# Substitutions in a minibinder against a Plesiomonas shigelloides DUF3168 protein

The target is a DUF3168 domain-containing protein from Plesiomonas shigelloides.

Target sequence: MLDIHLKNDAERLTGLPVYPLQRPDDVNECIVYQVVSDFKPDTGLAGVSLITQRYQFKIISPSRVKTIETEKILLQAWEGLAHDKIDGYPVQFIARGGFTEDFDSQDAVWCRSRDFIVTHNEV

Starting minibinder: GGRRRRRRLLRKFKELFEEYDEEFLEELRRHGVDVDSEDVVEAALRFVEEHPEFSVYRKPLEYIRRNA

In silico complex, binder last:
């Protein structure tokens, strides 16, 4: 499953804990990810194993600068990867996707979200 | 009274920005805002009102004002 490999690689690259969907209540510095959309081409041969998924990585910290630096680390490692591996998992291509930024007044943290569009063979 | 609230405002401002956002603090200083003033939150709110490129900082400043 690609999602666990992206999680493991993000933890290794950033040193931050990474959670699916939602962070624990007491954690104010971490990364949260989710699959936003998922496309499988309807082709007889090539399309059976090929999938493109949009992953959103939301970087959370009381430090805006930390969220910016953390996004840079992920972009430098993942954007433009072609025919390579993430945590030992083969990926065909990774592109930069959408971006949002906000301040969460409930918890007094910055939230910096970057999408990555990942094409891989679902083996 | 008012002096105690103003001290809490400055303290919360420093807790949120001093350790974590030196770039914003430098822009405030460059524009004549005394970041060590007990009036810093109101001065910073006026600054972001006049400089829309820094509007991202309105929410954290309002958070500090509301929670002091």
């Amino acid at each position: 499953m690609l999602d666990i490999h992206l999680k493991n690689d993000a933890e290794r690259l950033t040193g931050l804990p990474v959670y699916p969907l939602q962070r624990p209540d007491d954690v104010n510095e971490c990364i949260v990810y989710q699959v936003v959309s998922d496309f499988k081409p309807d082709t007889g041969l090539a399309g059976v194993s090929l999938i493109t998924q949009r992953y959103q990585f939301k970087i959370i910290s009381p430090s805006r600068v930390k969220t910016i630096e953390t996004e840079k680390i992920l972009l430098q490692a993942w954007e433009g990867l072609a025919h390579d591996k993430i945590d030992g998992y083969p990926v065909q291509f990774i592109a930069r996707g959408g971006f949002t930024e906000d301040f969460d007044s409930q918890d007094a943290v910055w939230c910096r979200s970057r999408d990555f569009i990942v094409t891989h063979n679902e083996v | 009274g008012g002096r105690r609230r103003r001290r809490r405002l400055l303290r919360k401002f420093k807790e949120l920005f001093e350790e974590y956002d030196e770039e914003f603090l430098e822009e405030l200083r460059r524009h004549g805002v005394d970041v060590d003033s007990e009036d810093v939150v109101e001065a910073a709110l006026r600054f972001v009102e006049e400089h829309p490129e820094f509007s991202v900082y309105r929410k954290p400043l309002e958070y500090i004002r509301r929670n002091a």

All structures and effects on binding here are computed, not measured, and reflect how a structure prediction model judges the interface.

## Helix 4 and the end of helix 1

The first mutant is Y63I, in binder helix 4. The starting design, our initial template, has no reliable placement on the target, so Y63 has no known partners. The predicted verdict is a loss. The isoleucine version is not placed reliably either, which leaves no contacts to explain the drop.

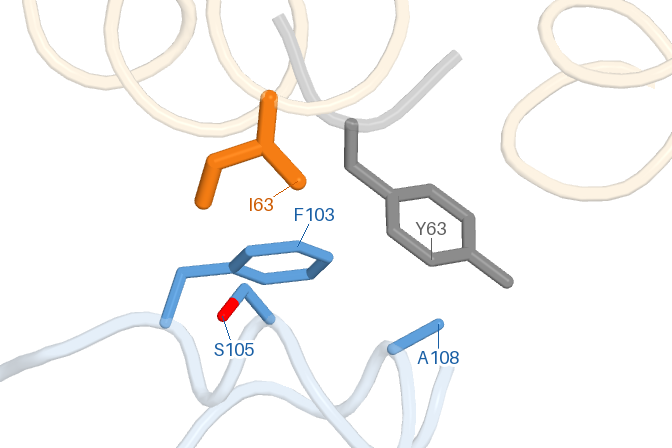
Y63I near target F103, S105 and A108, with the old side chain gray, the new one orange and target residues blue. Throughout, dashed lines are the polar contacts of just the one model drawn; some don't hold up in repeat predictions, and the text doesn't count them.

Next, Y20F removes a hydroxyl in helix 1 and K59M removes a positive charge in helix 4. Neither original residue has an assignable contact. For this pair, predicted binding is lower. The docking stays uncertain, and the two effects cannot be separated.

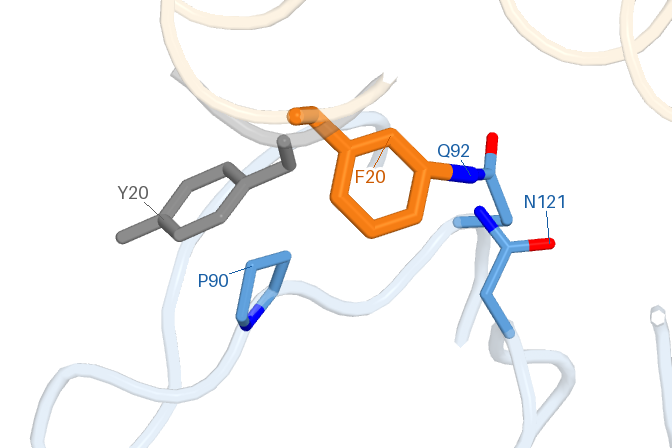
Y20F with target P90, Q92 and N121, the old binder laid onto the new pose.

K59Y swaps the same lysine, still without defined partners, for an aromatic ring. It is predicted to weaken binding. Again there is no trustworthy pose to interpret, and the template stays unchanged.

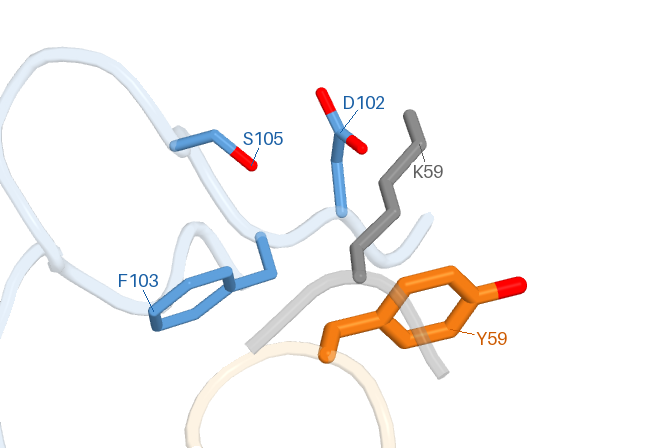
K59Y near target D102, F103 and S105.

## The loop after helix 1

D21N turns a carboxylate into an amide in the binder loop between helices 1 and 2, where the aspartate has no established contact. With D21N, the binder is predicted to hold the target more firmly, and this becomes the template.

The binder now has a defined position. N21 hydrogen bonds to the backbone of target P62 and R64, and also to target W110. Asparagine can both donate and accept hydrogen bonds, whereas a charged aspartate side chain only accepts them. That difference probably lets it satisfy this cluster of polar groups.

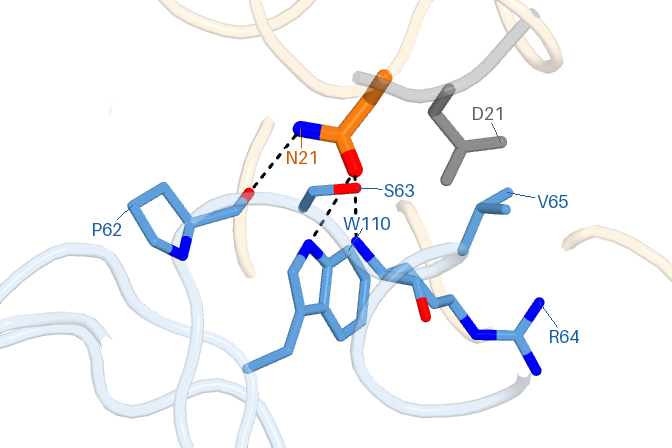
D21N with target P62, S63, R64, V65 and W110.

## The helix 4 face and its neighbors

Y57F, K59I and Y63F together strip polar groups from helix 4. In the template, Y57 lies against target R64 and W110, K59 forms a salt bridge with target D102 and touches F103, and Y63 rests on target F103, S105 and A108. Carrying all three, the modelled complex appears far less stable than the template. Its pose is no longer dependable. Isoleucine cannot make the salt bridge, but either missing hydroxyl could also matter.

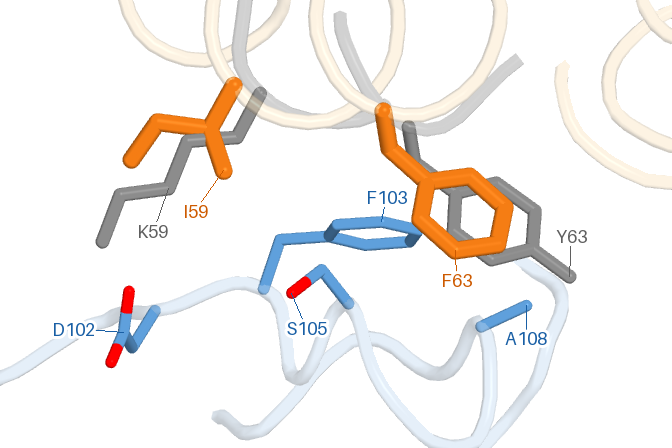
Y63F and K59I with target D102, F103, S105 and A108.

Now Y20F is paired with V56P. Binder Y20 sits against target P62 and S63, with a hydrogen bond from its backbone to S63, while V56 touches target R64 and W110. If both substitutions are applied, binding is expected to go up, and both are carried forward.

F20 and P56 keep the same partners. Elsewhere, binder K59 gains a hydrogen bond to the backbone of target F103, and Y63 loses touch with A108. Proline may stiffen the early part of helix 4 while offering a compact ring to W110, though neither substitution is tested alone.

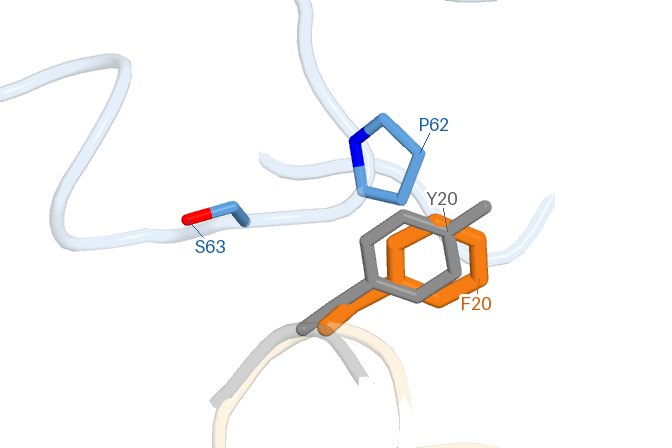
Y20F beside target P62 and S63.

Y57F on its own removes only the hydroxyl from the ring that meets target R64 and W110. The computed verdict is a large loss, and the binder can no longer be placed with confidence. This substitution could therefore account for the earlier triple mutant's result. The hydroxyl seems important, but no hydrogen bond is identified for it, so the contacts don't explain why.

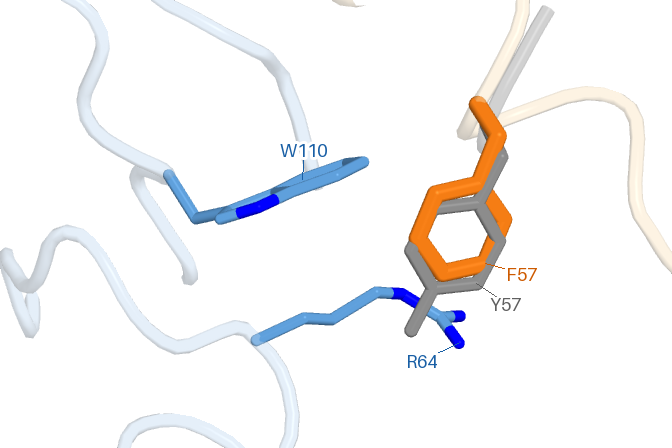
Y57F beside target R64 and W110.

## The edge near target P62 and V65

E23I changes a helix 2 glutamate that leans on target V65. For E23I, predicted binding is much lower, with no reliable pose. A hydrophobic partner for valine sounds reasonable, but glutamate may be touching it with its methylene groups while keeping its charge in water. A branched isoleucine may fit that arrangement poorly.

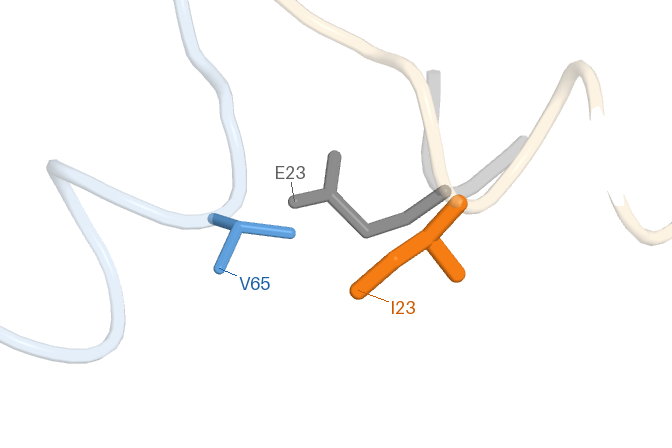
E23I beside target V65.

N21I puts a hydrocarbon in place of the amide that bonds to target W110 and the P62 and R64 backbone. It is predicted to weaken binding sharply, and the docking becomes uncertain. Isoleucine is close in size but has no side-chain donor or acceptor, so it would probably cover those polar groups without satisfying them.

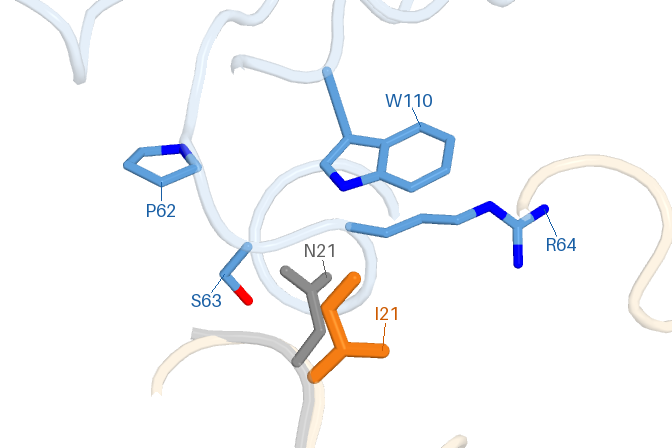
N21I laid onto the earlier design's pose, with target P62, S63, R64 and W110.

## Helix 1 against target F103

L16Q introduces a polar side chain where binder helix 1 touches target F103. With L16Q, the binder is predicted to hold the target about as firmly as before, and the template keeps leucine. Glutamine still reaches F103, which suggests that this position need not be strictly hydrophobic.

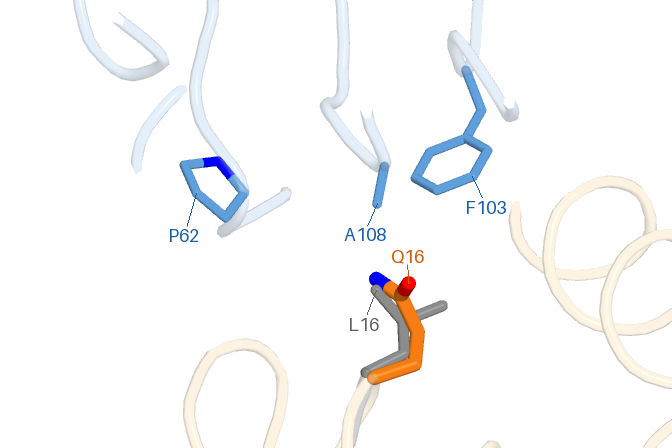
L16Q with target P62, F103 and A108.

L16F replaces that same leucine, next to target F103, with an aromatic residue. Carrying L16F, the modelled complex appears more stable than the template and takes its place. F16 keeps the F103 contact, binder Y63 regains target A108, and K59 gives up its hydrogen bond to the F103 backbone. A broad ring plausibly covers F103 better than either leucine or glutamine.

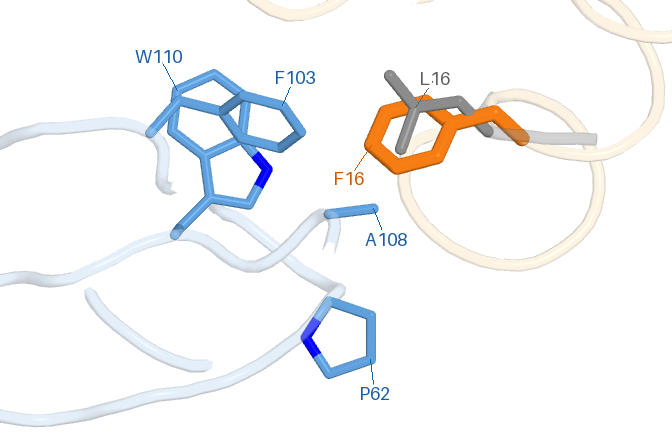
L16F with target P62, F103, A108 and W110.

## Across the binding face

F20Y, N21D and Y57P come as a set. Binder F20 contacts target P62 and S63, N21 supplies the loop's hydrogen bonds, and Y57 lies on target R64 and W110. If all three are applied, binding is expected to fall steeply. No convincing pose remains. Losing the amide and losing the Y57 ring are both plausible causes, so this says little about tyrosine at 20.

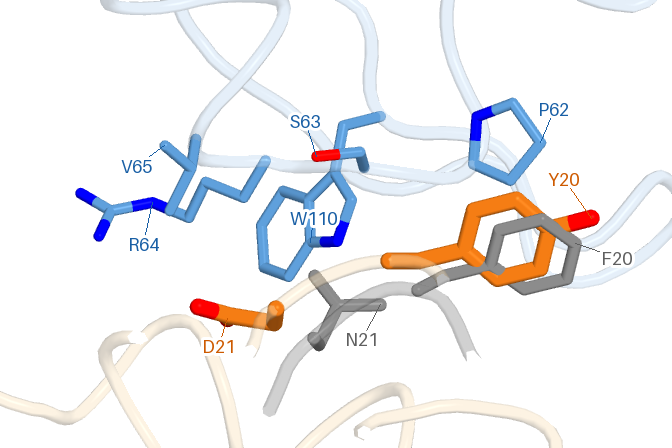
F20Y and N21D with target P62, S63, R64, V65 and W110.

F20M and P56Y replace the ring against target P62 and S63 and the proline against target R64 and W110. The predicted verdict is a large loss, with the binder's position unresolved. Methionine gives up a flat surface, and tyrosine may be too bulky where valine and proline both fit. Either could be responsible.

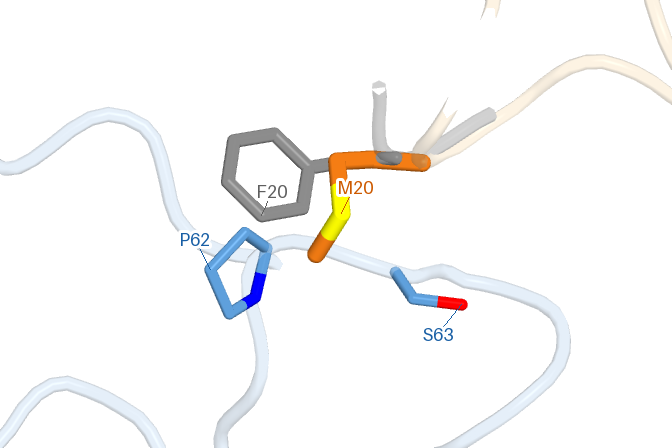
F20M beside target P62 and S63.

The next mutant combines E23H, K59F and Y63T. At this stage E23 touches target V65, K59 pairs with target D102 and lies along F103, and Y63 meets target S105 and A108. For this combination, predicted binding is much lower.

Here the contacts can still be read. H23 keeps V65, F59 keeps F103 but loses the salt bridge, and T63 reaches only S105. The missing charge pair and the shorter reach at 63 are likely contributors, although no single substitution can be blamed.

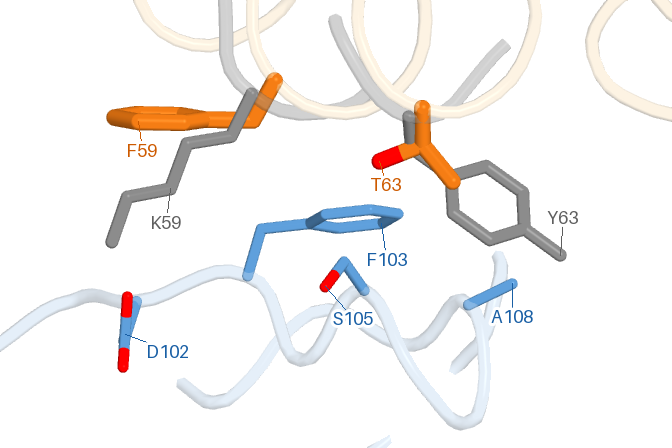
Y63T and K59F with target D102, F103, S105 and A108.

N21D alone restores the starting aspartate where the amide bonds to target P62, R64 and W110. It is predicted to weaken binding greatly. D21 only grazes target R64 and V65, and the hydrogen bonds are gone. Since the two side chains have nearly the same shape, this points to the neutral amide and its donor group, in agreement with the isoleucine result.

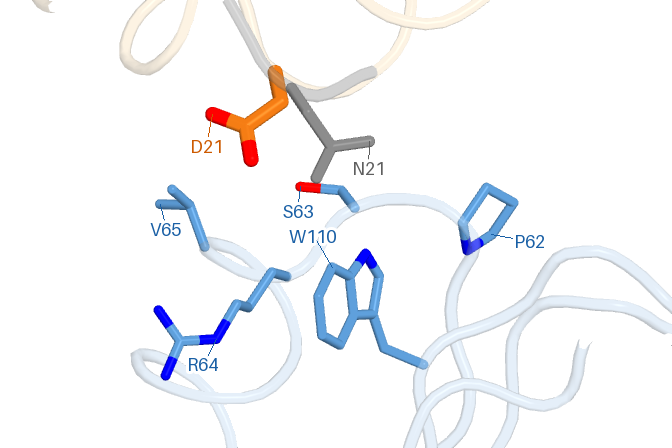
N21D with target P62, S63, R64, V65 and W110.

## Positions flanking the contacts

E19R reverses a charge in helix 1, and S55A removes a hydroxyl in helix 4. Neither original residue touches the target consistently. With both, the binder is predicted to hold the target more firmly, so they join the template. The new residues make no lasting target contact either. Alanine's helix preference or the altered charge might help indirectly, but the contacts offer no explanation.

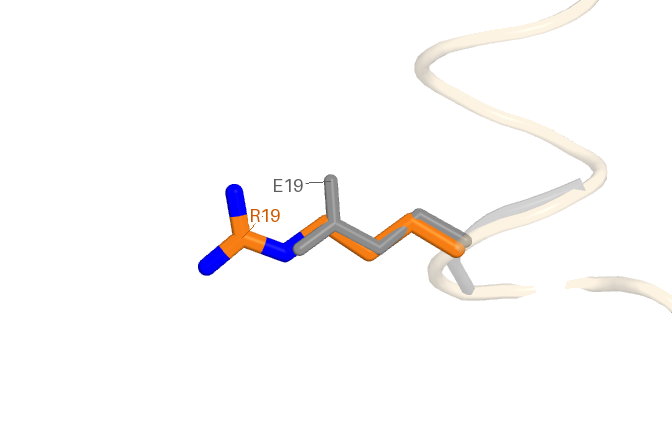
E19R, with no target residue close enough to be drawn.

## The patch at target F103 and W110

P60W greatly enlarges a helix 4 residue that sits against both target F103 and W110. Carrying P60W, the modelled complex appears far less stable than the template, and its pose is unreliable. Proline probably occupies a tight space that cannot take an indole.

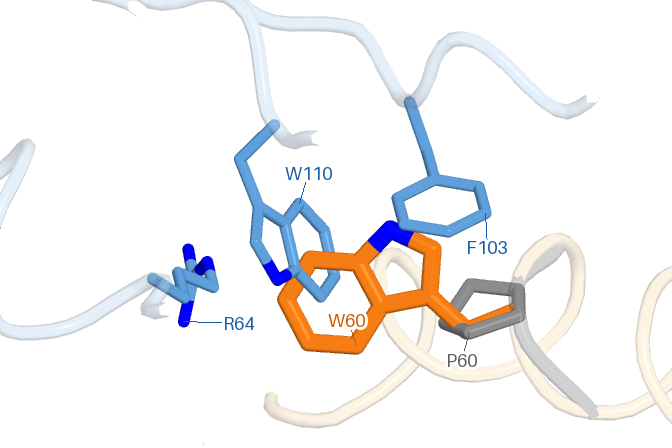
P60W laid onto the earlier design's pose, with target R64, F103 and W110.

P60F puts a smaller aromatic against the same two target residues. If it is applied, binding is expected to drop heavily, and again the binder has no settled placement. Both results fit crowding, although losing proline's backbone constraint could equally explain them.

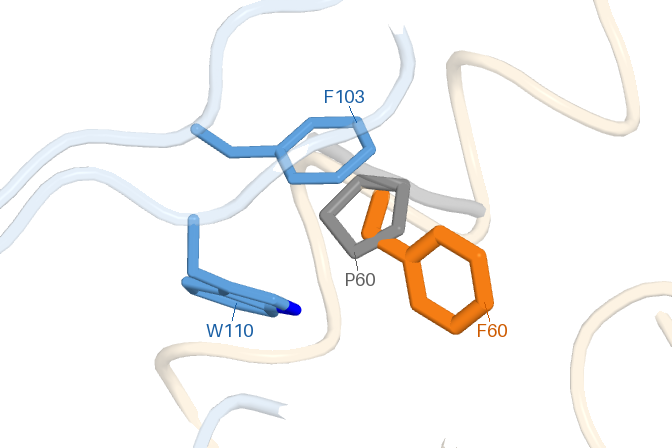
P60F beside target F103 and W110.

## The helix 1–2 turn and the end of helix 4

F20Y, E22P and I64V are made together. F20 lies against target P62 and S63, while E22 in helix 2 and I64 in helix 4 have no persistent target contact. The predicted verdict is a gain, and all three are kept.

Y20 retains P62 and its backbone hydrogen bond to S63, but no longer packs against that serine. P22 and V64 stay off the target, and binder Y63 shifts from target S105 to F103. Proline at the start of helix 2 may steady the neighboring N21, though the credit cannot be assigned.

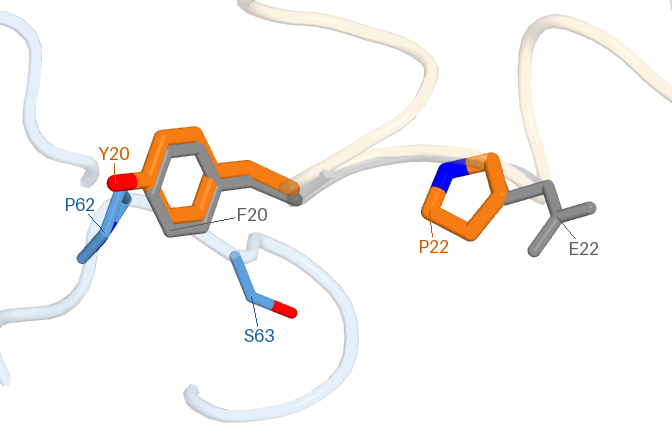
F20Y and E22P with target P62 and S63.

## What this target wants from a binder

That last mutant is the best design overall, with a confidently modelled interface and far better predicted binding than the start. It carries L16F, E19R, D21N, E22P, S55A, V56P and I64V, with position 20 back at tyrosine.

Final sequence: GGRRRRRRLLRKFKEFFERYNPEFLEELRRHGVDVDSEDVVEAALRFVEEHPEFAPYRKPLEYVRRNA

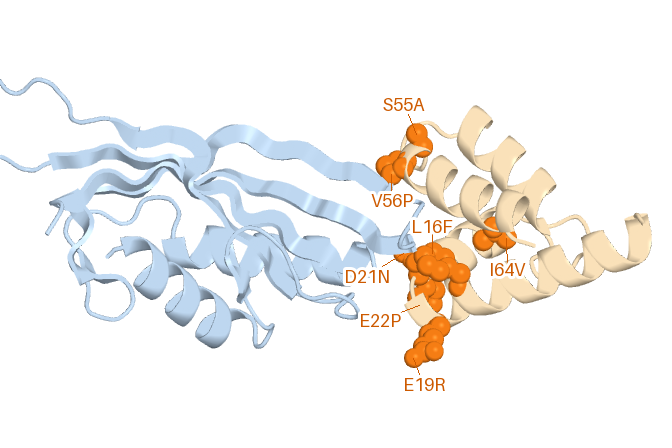
The final complex, with the target pale blue, the binder pale orange and side chains that differ from the start as orange spheres.

The predictions most clearly favor asparagine at binder position 21, hydrogen bonding to target W110 and the backbone of P62 and R64. Beside it, they accept either tyrosine or phenylalanine at 20 against target P62, and prefer glutamate to isoleucine at 23 against V65.

Target R64, F103 and W110 form the main packing surface. The favored binder covers R64 and W110 with a compact P56 and with Y57, hydroxyl included, and sets P60 against F103 and W110. Phenylalanine at 16 also meets F103. Lysine at 59, which pairs with target D102, and tyrosine at 63, which spans F103 and A108, are worth keeping, though the evidence for them comes from combined or poorly placed mutants.

The predictions argue against aspartate or isoleucine at 21, isoleucine at 23, phenylalanine at 57 and bulky aromatics at 60. Extra hydrophobicity is no general recipe here: the models favor it only where it appears to fit and leaves the polar interactions intact.